Substitutions in a minibinder against a Lamiinae lipocalin-family protein

The target was a lipocalin/cytosolic fatty-acid binding domain-containing protein from Lamiinae.

Target sequence: MVQISGKYEPVENVNFYEFLVKMGIPEAKAKVGNERKSAFEVAVDGDKIRFISGINNKTTELVLGKEVEETLPMDIKVKSVAKLDGNVVTIESKKPEENFGGRRILTFTDSGLEMKIIVDKEGVPEAKRVYKRI

Starting minibinder: EEEEEEEEFERKERELRRLVKRLKKRGNNRKIKVYLFFLGLAFSFPTSVDDLEILIAFVEKMIKEAKEEEEEEQ

Predicted structure:
Amino acid sequence: MVQISGKYEPVENVNFYEFLVKMGIPEAKAKVGNERKSAFEVAVDGDKIRFISGINNKTTELVLGKEVEETLPMDIKVKSVAKLDGNVVTIESKKPEENFGGRRILTFTDSGLEMKIIVDKEGVPEAKRVYKRI
Amino acid sequence: EEEEEEEEFERKERELRRLVKRLKKRGNNRKIKVYLFFLGLAFSFPTSVDDLEILIAFVEKMIKEAKEEEEEEQ
């Protein structure tokens, strides 16, 4: 049985440079080092799952199976539905007035988690962030 | 040390917020809203200081490009 609650620290990005460049990030800035790290905590409590930033304790709380409002970086308000199936948490998010969305798929293992980022834009590749459990 | 990183994060976040407001004042920017949403997903869990620097550079670029388009269309 894989434990989902825990603390996680970034260790690697996969295809993230290509993702960022497709989004218009200057190539010089699109390189992301794994040396500077910001941990976060995942806490599962009943039908609630919280993601807690290690920098400032900002908390994102989602309710499994229910659409809730989530605030993303840059104070962007979206509607998100989180689902937990075994060792996988899937978060489907959409911007209500723009009718587009994306997914974050978190796969938990004994050693950490991997988050896939999939966006509703043709030509943008899937990206992945890899974390170790600490 | 953690307070120093948190203070740097807050400074960068305020700078980014200011830049986003400037970008939005330049009229209809639906394409940019889409990109900011996708970047917001990618930089969640967690957002680091490095992530904020990347976002700042992106928004600065978008502001510059919007100004150049306005000047060329006169």

Every structure and every effect on binding here was computed, not measured.

1. With V34→E engineered into helix 2, the binder was predicted to be a tighter partner. Valine had rested against target F100. Glutamate kept that contact and reached target K121 to form a salt bridge, the likely source of the gain. Nearby, binder R30 picked up target F100 and the E98 backbone, although binder A42 lost its backbone hydrogen bond to target R129. This mutant became the working design.

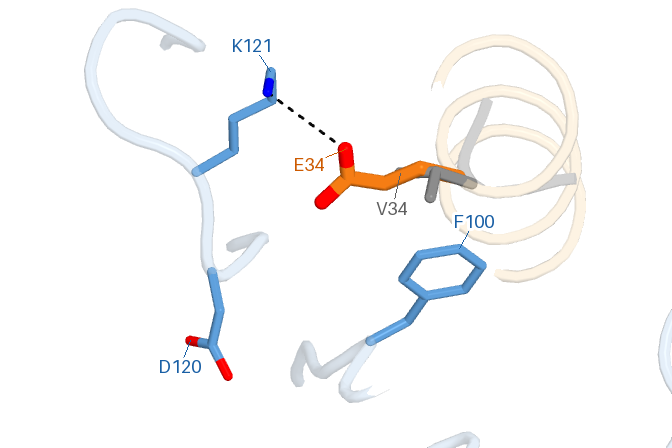
V34→E beside target F100, D120 and K121, with the old side chain gray, the new one orange and target residues blue. These views use one predicted model apiece and draw its polar contacts as dashes; the text counts only contacts that most of the models share.

2. The combination of E34→D, F37→Y and S44→A went down as unfavorable for predicted binding. The shorter aspartate lost the bridge to target K121 and sat near the like charge of target E98, while alanine in the loop gave up serine's hydrogen bond to target R104. Tyrosine added hydrogen bonds to the target backbone at S93 and G102. The losses may have outweighed those additions, but no substitution was isolated.

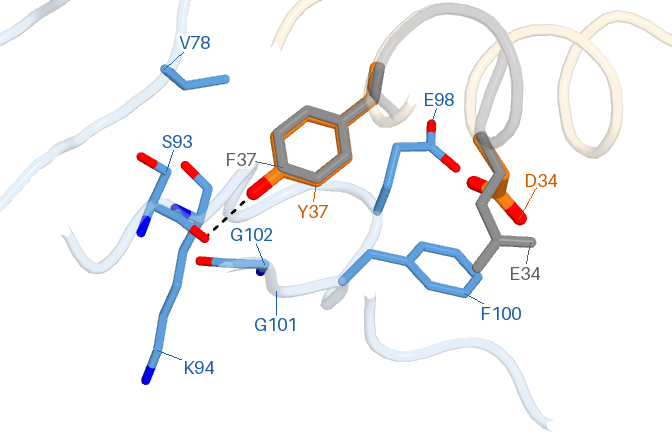
F37→Y and E34→D among target V78, S93, E98, F100 and G102.

3. K33→R versus the working design came out about equivalent in modelled affinity. Both side chains at this helix 2 position formed a salt bridge with target E98 and leaned on target F100, so one long, positive residue apparently served as well as the other. Lysine stayed.

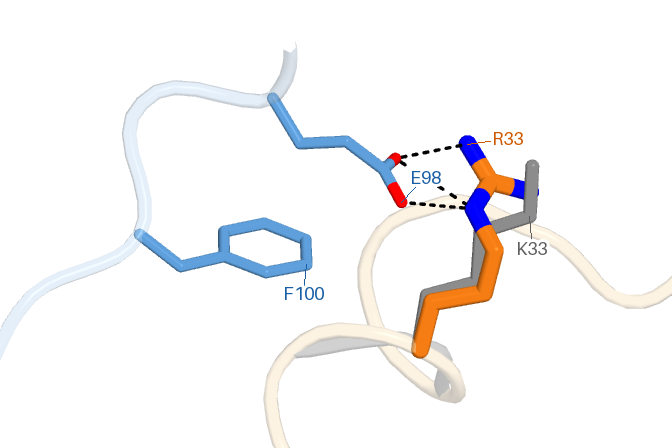
K33→R next to target E98 and F100.

4. As for E6→D, K33→H and A42→L, computed binding was essentially unaffected. Leucine kept alanine's contacts with target F16, F19 and I117 and added L20. Meanwhile, histidine lost the bridge to target E98, and aspartate in helix 1 largely withdrew from target I55 and N56. Gains and losses may have cancelled, or each may have mattered little. None was kept.

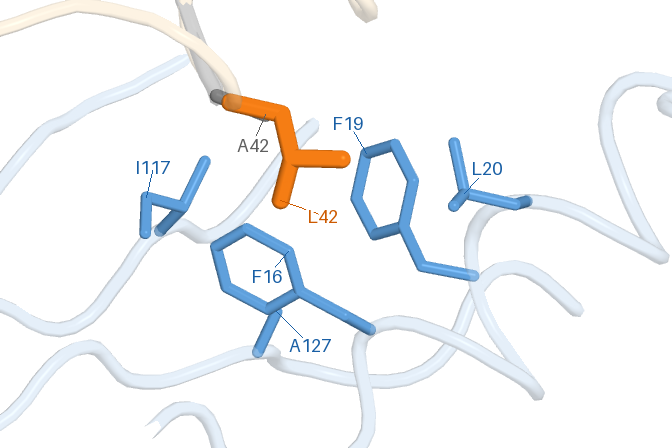
A42→L with target F16, F19, L20 and I117.

5. My read on G40→A, going by the prediction, was probably no real difference in affinity. Glycine in helix 2 had only grazed target L72, P73 and M74, and the added methyl settled against the first two. There was evidently room for it, but no clear reward, so glycine remained.

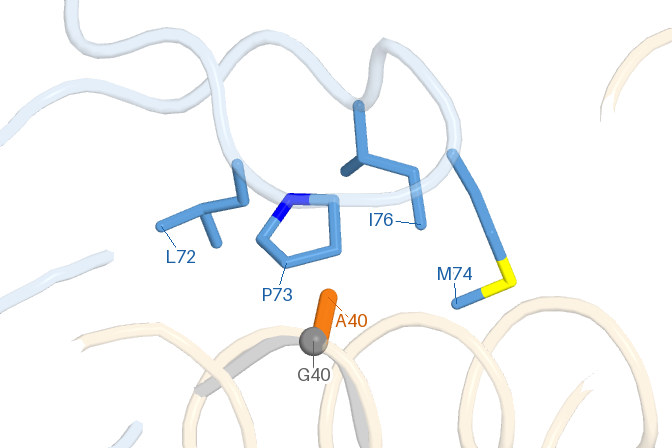
G40→A alongside target L72, P73, M74 and I76.

6. Building F45→P into the loop left the binder an essentially unchanged partner in the model. Phenylalanine had touched target F40, F51, T60, I91 and R104, with a backbone hydrogen bond to Y131. Proline retained only target F40. New helix 1 contacts with target R36, N56 and M74 may have compensated, but the contacts did not clearly explain this tolerance. The mutant was set aside.

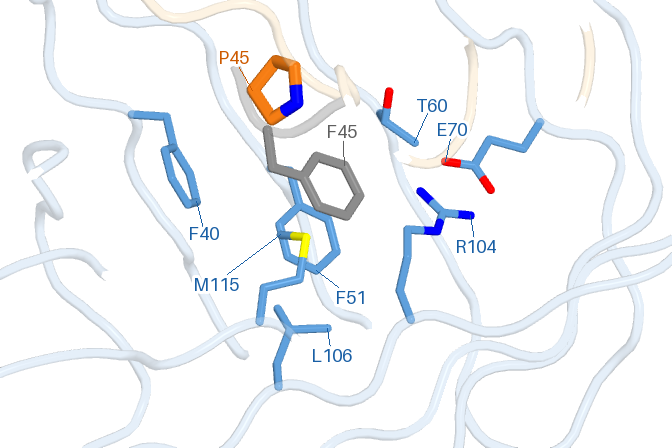
F45→P amid target F40, F51, T60 and R104.

7. K33→Y, L36→F and L39→Q, all in helix 2, registered as unfavorable for computed binding. Both new rings reached target I76, but tyrosine forfeited the bridge to target E98. Glutamine exchanged leucine's packing against target M23 and I25 for a hydrogen bond to the M23 backbone. Losing either the charge pair or the nonpolar fit could have been responsible, and the working design stood.

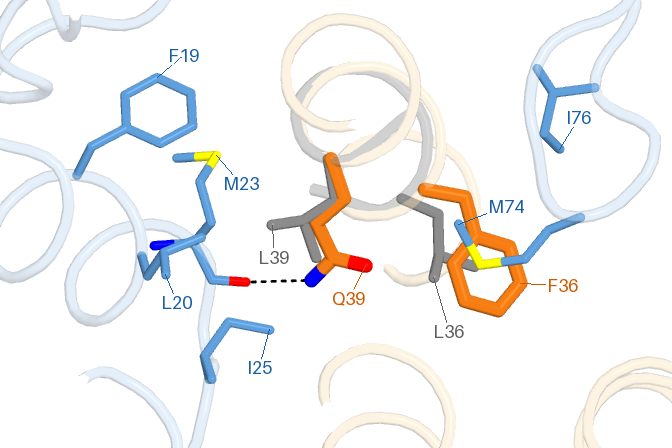
L39→Q and L36→F near target M23, I25, M74 and I76.

8. Set against the working design, D50→E was predicted to bind about equally well. Aspartate in helix 3 had made a salt bridge with target R36 and hydrogen bonds to the target backbone at E35 and R36. Glutamate held no lasting contact. Those polar interactions may have been worth little, as often happens where water competes for them. The substitution was not adopted here.

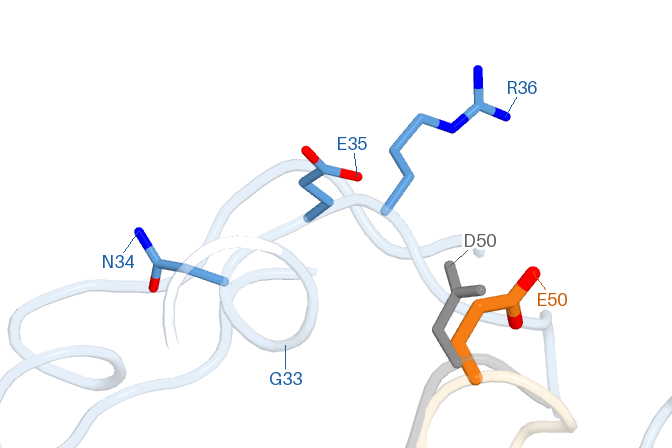
D50→E by target G33, N34, E35 and R36.

9. In the case of L39→Y, predicted binding suffered. Leucine had fitted against target M23 and I25. Tyrosine kept the former, lost the latter, and both touched target L20 and hydrogen-bonded to its backbone. Binder Y35 and A42 also lost their respective contacts with target K121 and I117. As with glutamine in mutant 7, a hydrogen bond seemed a poor replacement for leucine's fit, and leucine stayed.

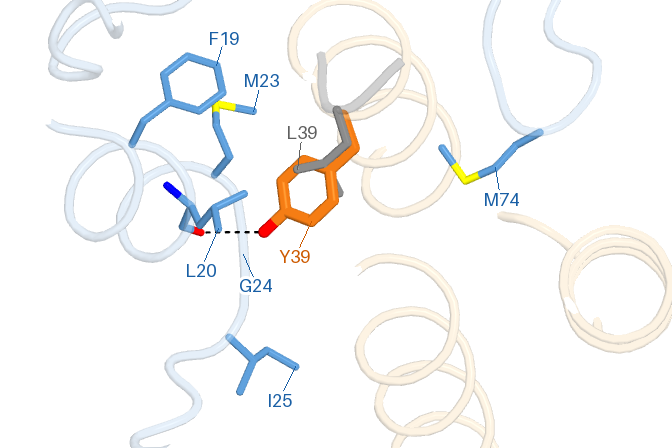
L39→Y with target L20, M23 and I25.

10. I read the prediction for E7→R, F45→P and P46→G as a probable gain in affinity. Position 7 had no stable target contact before or after. Proline now met target F40, F51 and M115, while glycine only brushed target S38 and F40, where binder P46 had packed. Binder S44 gained target P73 and switched to a backbone hydrogen bond with target R104. Since F45→P alone had been neutral, a flexible neighbor may have helped it settle, though a contribution from arginine could not be excluded. All three were carried forward.

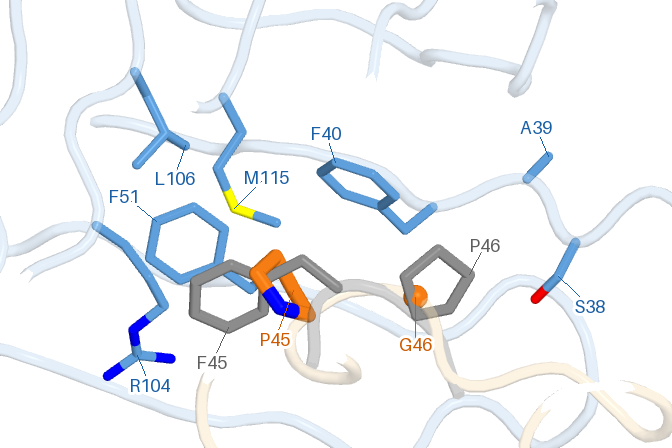
F45→P and P46→G beside target S38, F40, F51 and M115.

11. Once Y35→N, L36→M and D50→E were introduced, the target was expected to find the binder a tighter partner. Asparagine gave up tyrosine's contact with target K121 but stayed against target M23 and hydrogen-bonded to its backbone. Methionine, like leucine, lay on target M74. Glutamate lost the bridge to target R36, touched G33 and remained near the like-charged E35. The new hydrogen bond was a plausible contributor, but was never tested alone. This became the working design.

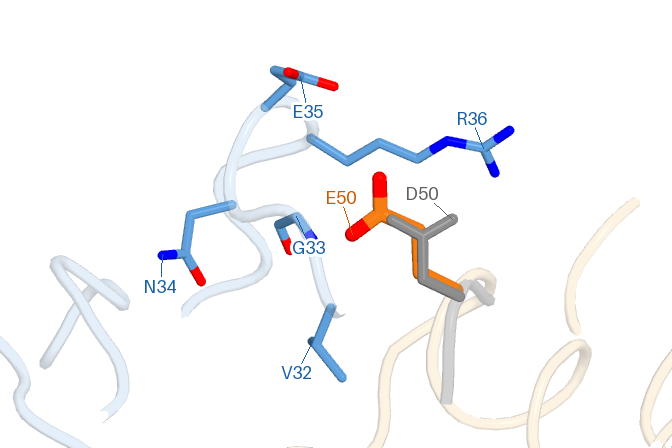
D50→E near target V32, G33, E35 and R36.

12. The computed effect of K24→R, K33→R and G40→A on binding was effectively null. Arginine at 24 reached from helix 1 to the backbone of target M74, where lysine had made no steady contact. Position 33 preserved its bridge to target E98, and alanine nestled against target L72, P73 and I76. Much as in mutants 3 and 5, added contact brought no evident benefit, and nothing was retained.

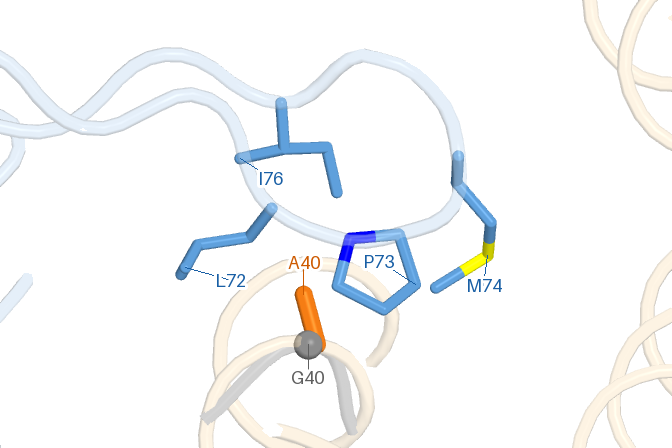
G40→A facing target L72, P73, M74 and I76.

13. Compared with the working design, the mutant carrying L16→V, L41→Q and D51→W was modelled as weaker. Valine still touched target M74. Glutamine in helix 2 kept target G102 but lost leucine's contacts with L72 and R104. Tryptophan in helix 3 replaced the salt bridge to target R129 with packing on S38 and R129 and a hydrogen bond to the G33 backbone. Either the lost leucine packing or the lost bridge might have explained the decline.

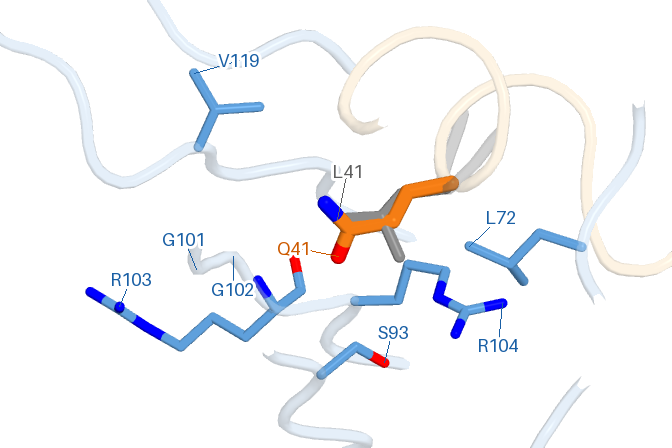
L41→Q among target L72, G102 and R104.

14. When it came to E6→L, K24→R and K61→L, predicted binding hardly moved. Leucine at 6 added target I55 to the existing N56 contact, and arginine formed a salt bridge with target D75 plus hydrogen bonds to the nearby backbone. Leucine at 61 stayed on target P26 but could not supply lysine's hydrogen bond to the G24 backbone. These exchanges may have balanced, and the working design was unchanged.

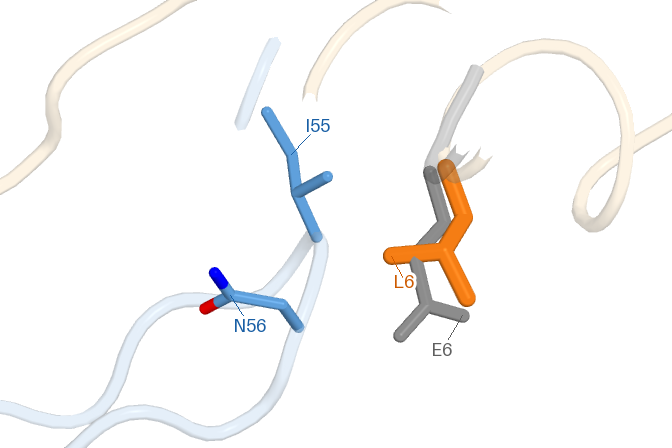
E6→L next to target I55 and N56.

15. My take on E6→R, N35→D and F58→V was a probable loss in modelled affinity. Aspartate bridged to target K121 but abandoned target M23. Unlike asparagine, its charged side chain cannot donate a hydrogen bond to a backbone carbonyl. Valine in helix 3 kept target I25 but lost G24, and arginine only skimmed target I55 and N56. Thinner coverage of the target's M23 to I25 stretch was a reasonable explanation, and the mutant was dropped.

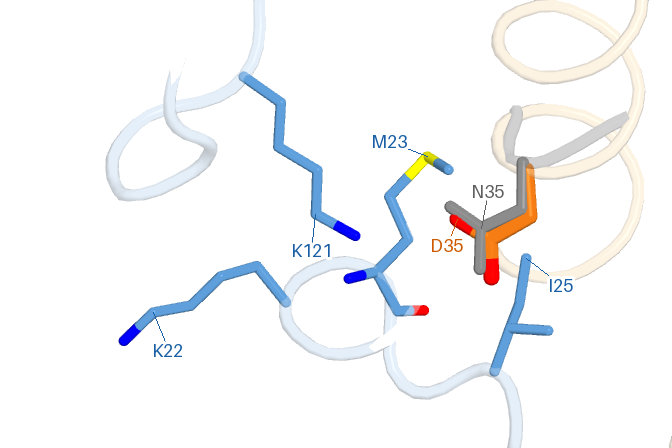
N35→D with target K22, M23, I25 and K121.

16. Engineering in E5→Y, E34→I and I54→Q gave what was predicted to be a looser partner. Tyrosine gained packing on target K37 and I55, where glutamate had scarcely engaged. Isoleucine kept target F100 but lost the K121 bridge, and glutamine kept target I25 but lost V32. The missing bridge fitted the pattern of mutants 1 and 2, although the other substitutions could have shared the blame. None was carried forward.

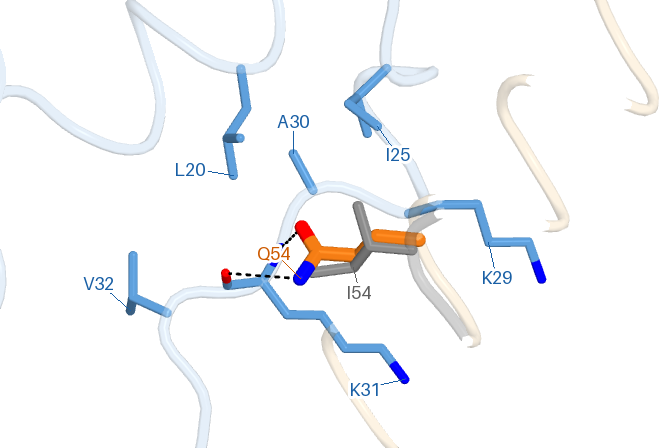
I54→Q beside target I25, K29 and V32.

The best design overall was mutant 11, which carried E7→R, V34→E, Y35→N, L36→M, F45→P, P46→G and D50→E. Its predicted binding was far better than that of the start, and its interface was modelled with confidence.

Final sequence: EEEEEEREFERKERELRRLVKRLKKRGNNRKIKENMFFLGLAFSPGTSVEDLEILIAFVEKMIKEAKEEEEEEQ

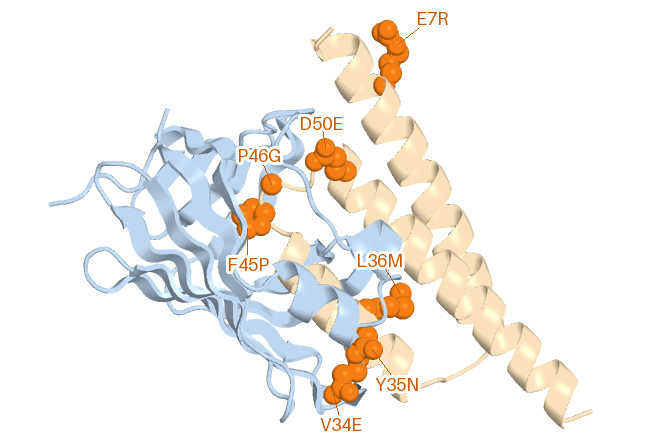
The whole final complex, with the target pale blue, the binder pale orange and side chains that differ from the start as orange spheres.

For this target, the predictions favored a largely nonpolar helix 2 at the center of the interface. Binder F37 lay against target V78 and F100, binder F38 against M23 and V119, binder L39 against M23 and I25, binder L41 against L72, and binder A42 and F43 against F16. From helix 3, binder I54 and F58 covered target I25, while binder D51 paired with target R129. Many of these positions were never varied alone, so their individual importance remained an inference.

The clearest preferences were for glutamate at binder position 34, long enough to reach target K121, and leucine at 39. Within combinations, the predictions also favored a hydrogen-bond-donating asparagine at 35 and proline followed by glycine at 45 and 46. They tolerated lysine or arginine at 33, glycine or alanine at 40, and either acid at 50. They disfavored tyrosine at 39, along with combinations that broke the bridges to target K121 or R129, put glutamine at 39, 41 or 54, or paired aspartate at 35 with a smaller residue at 58.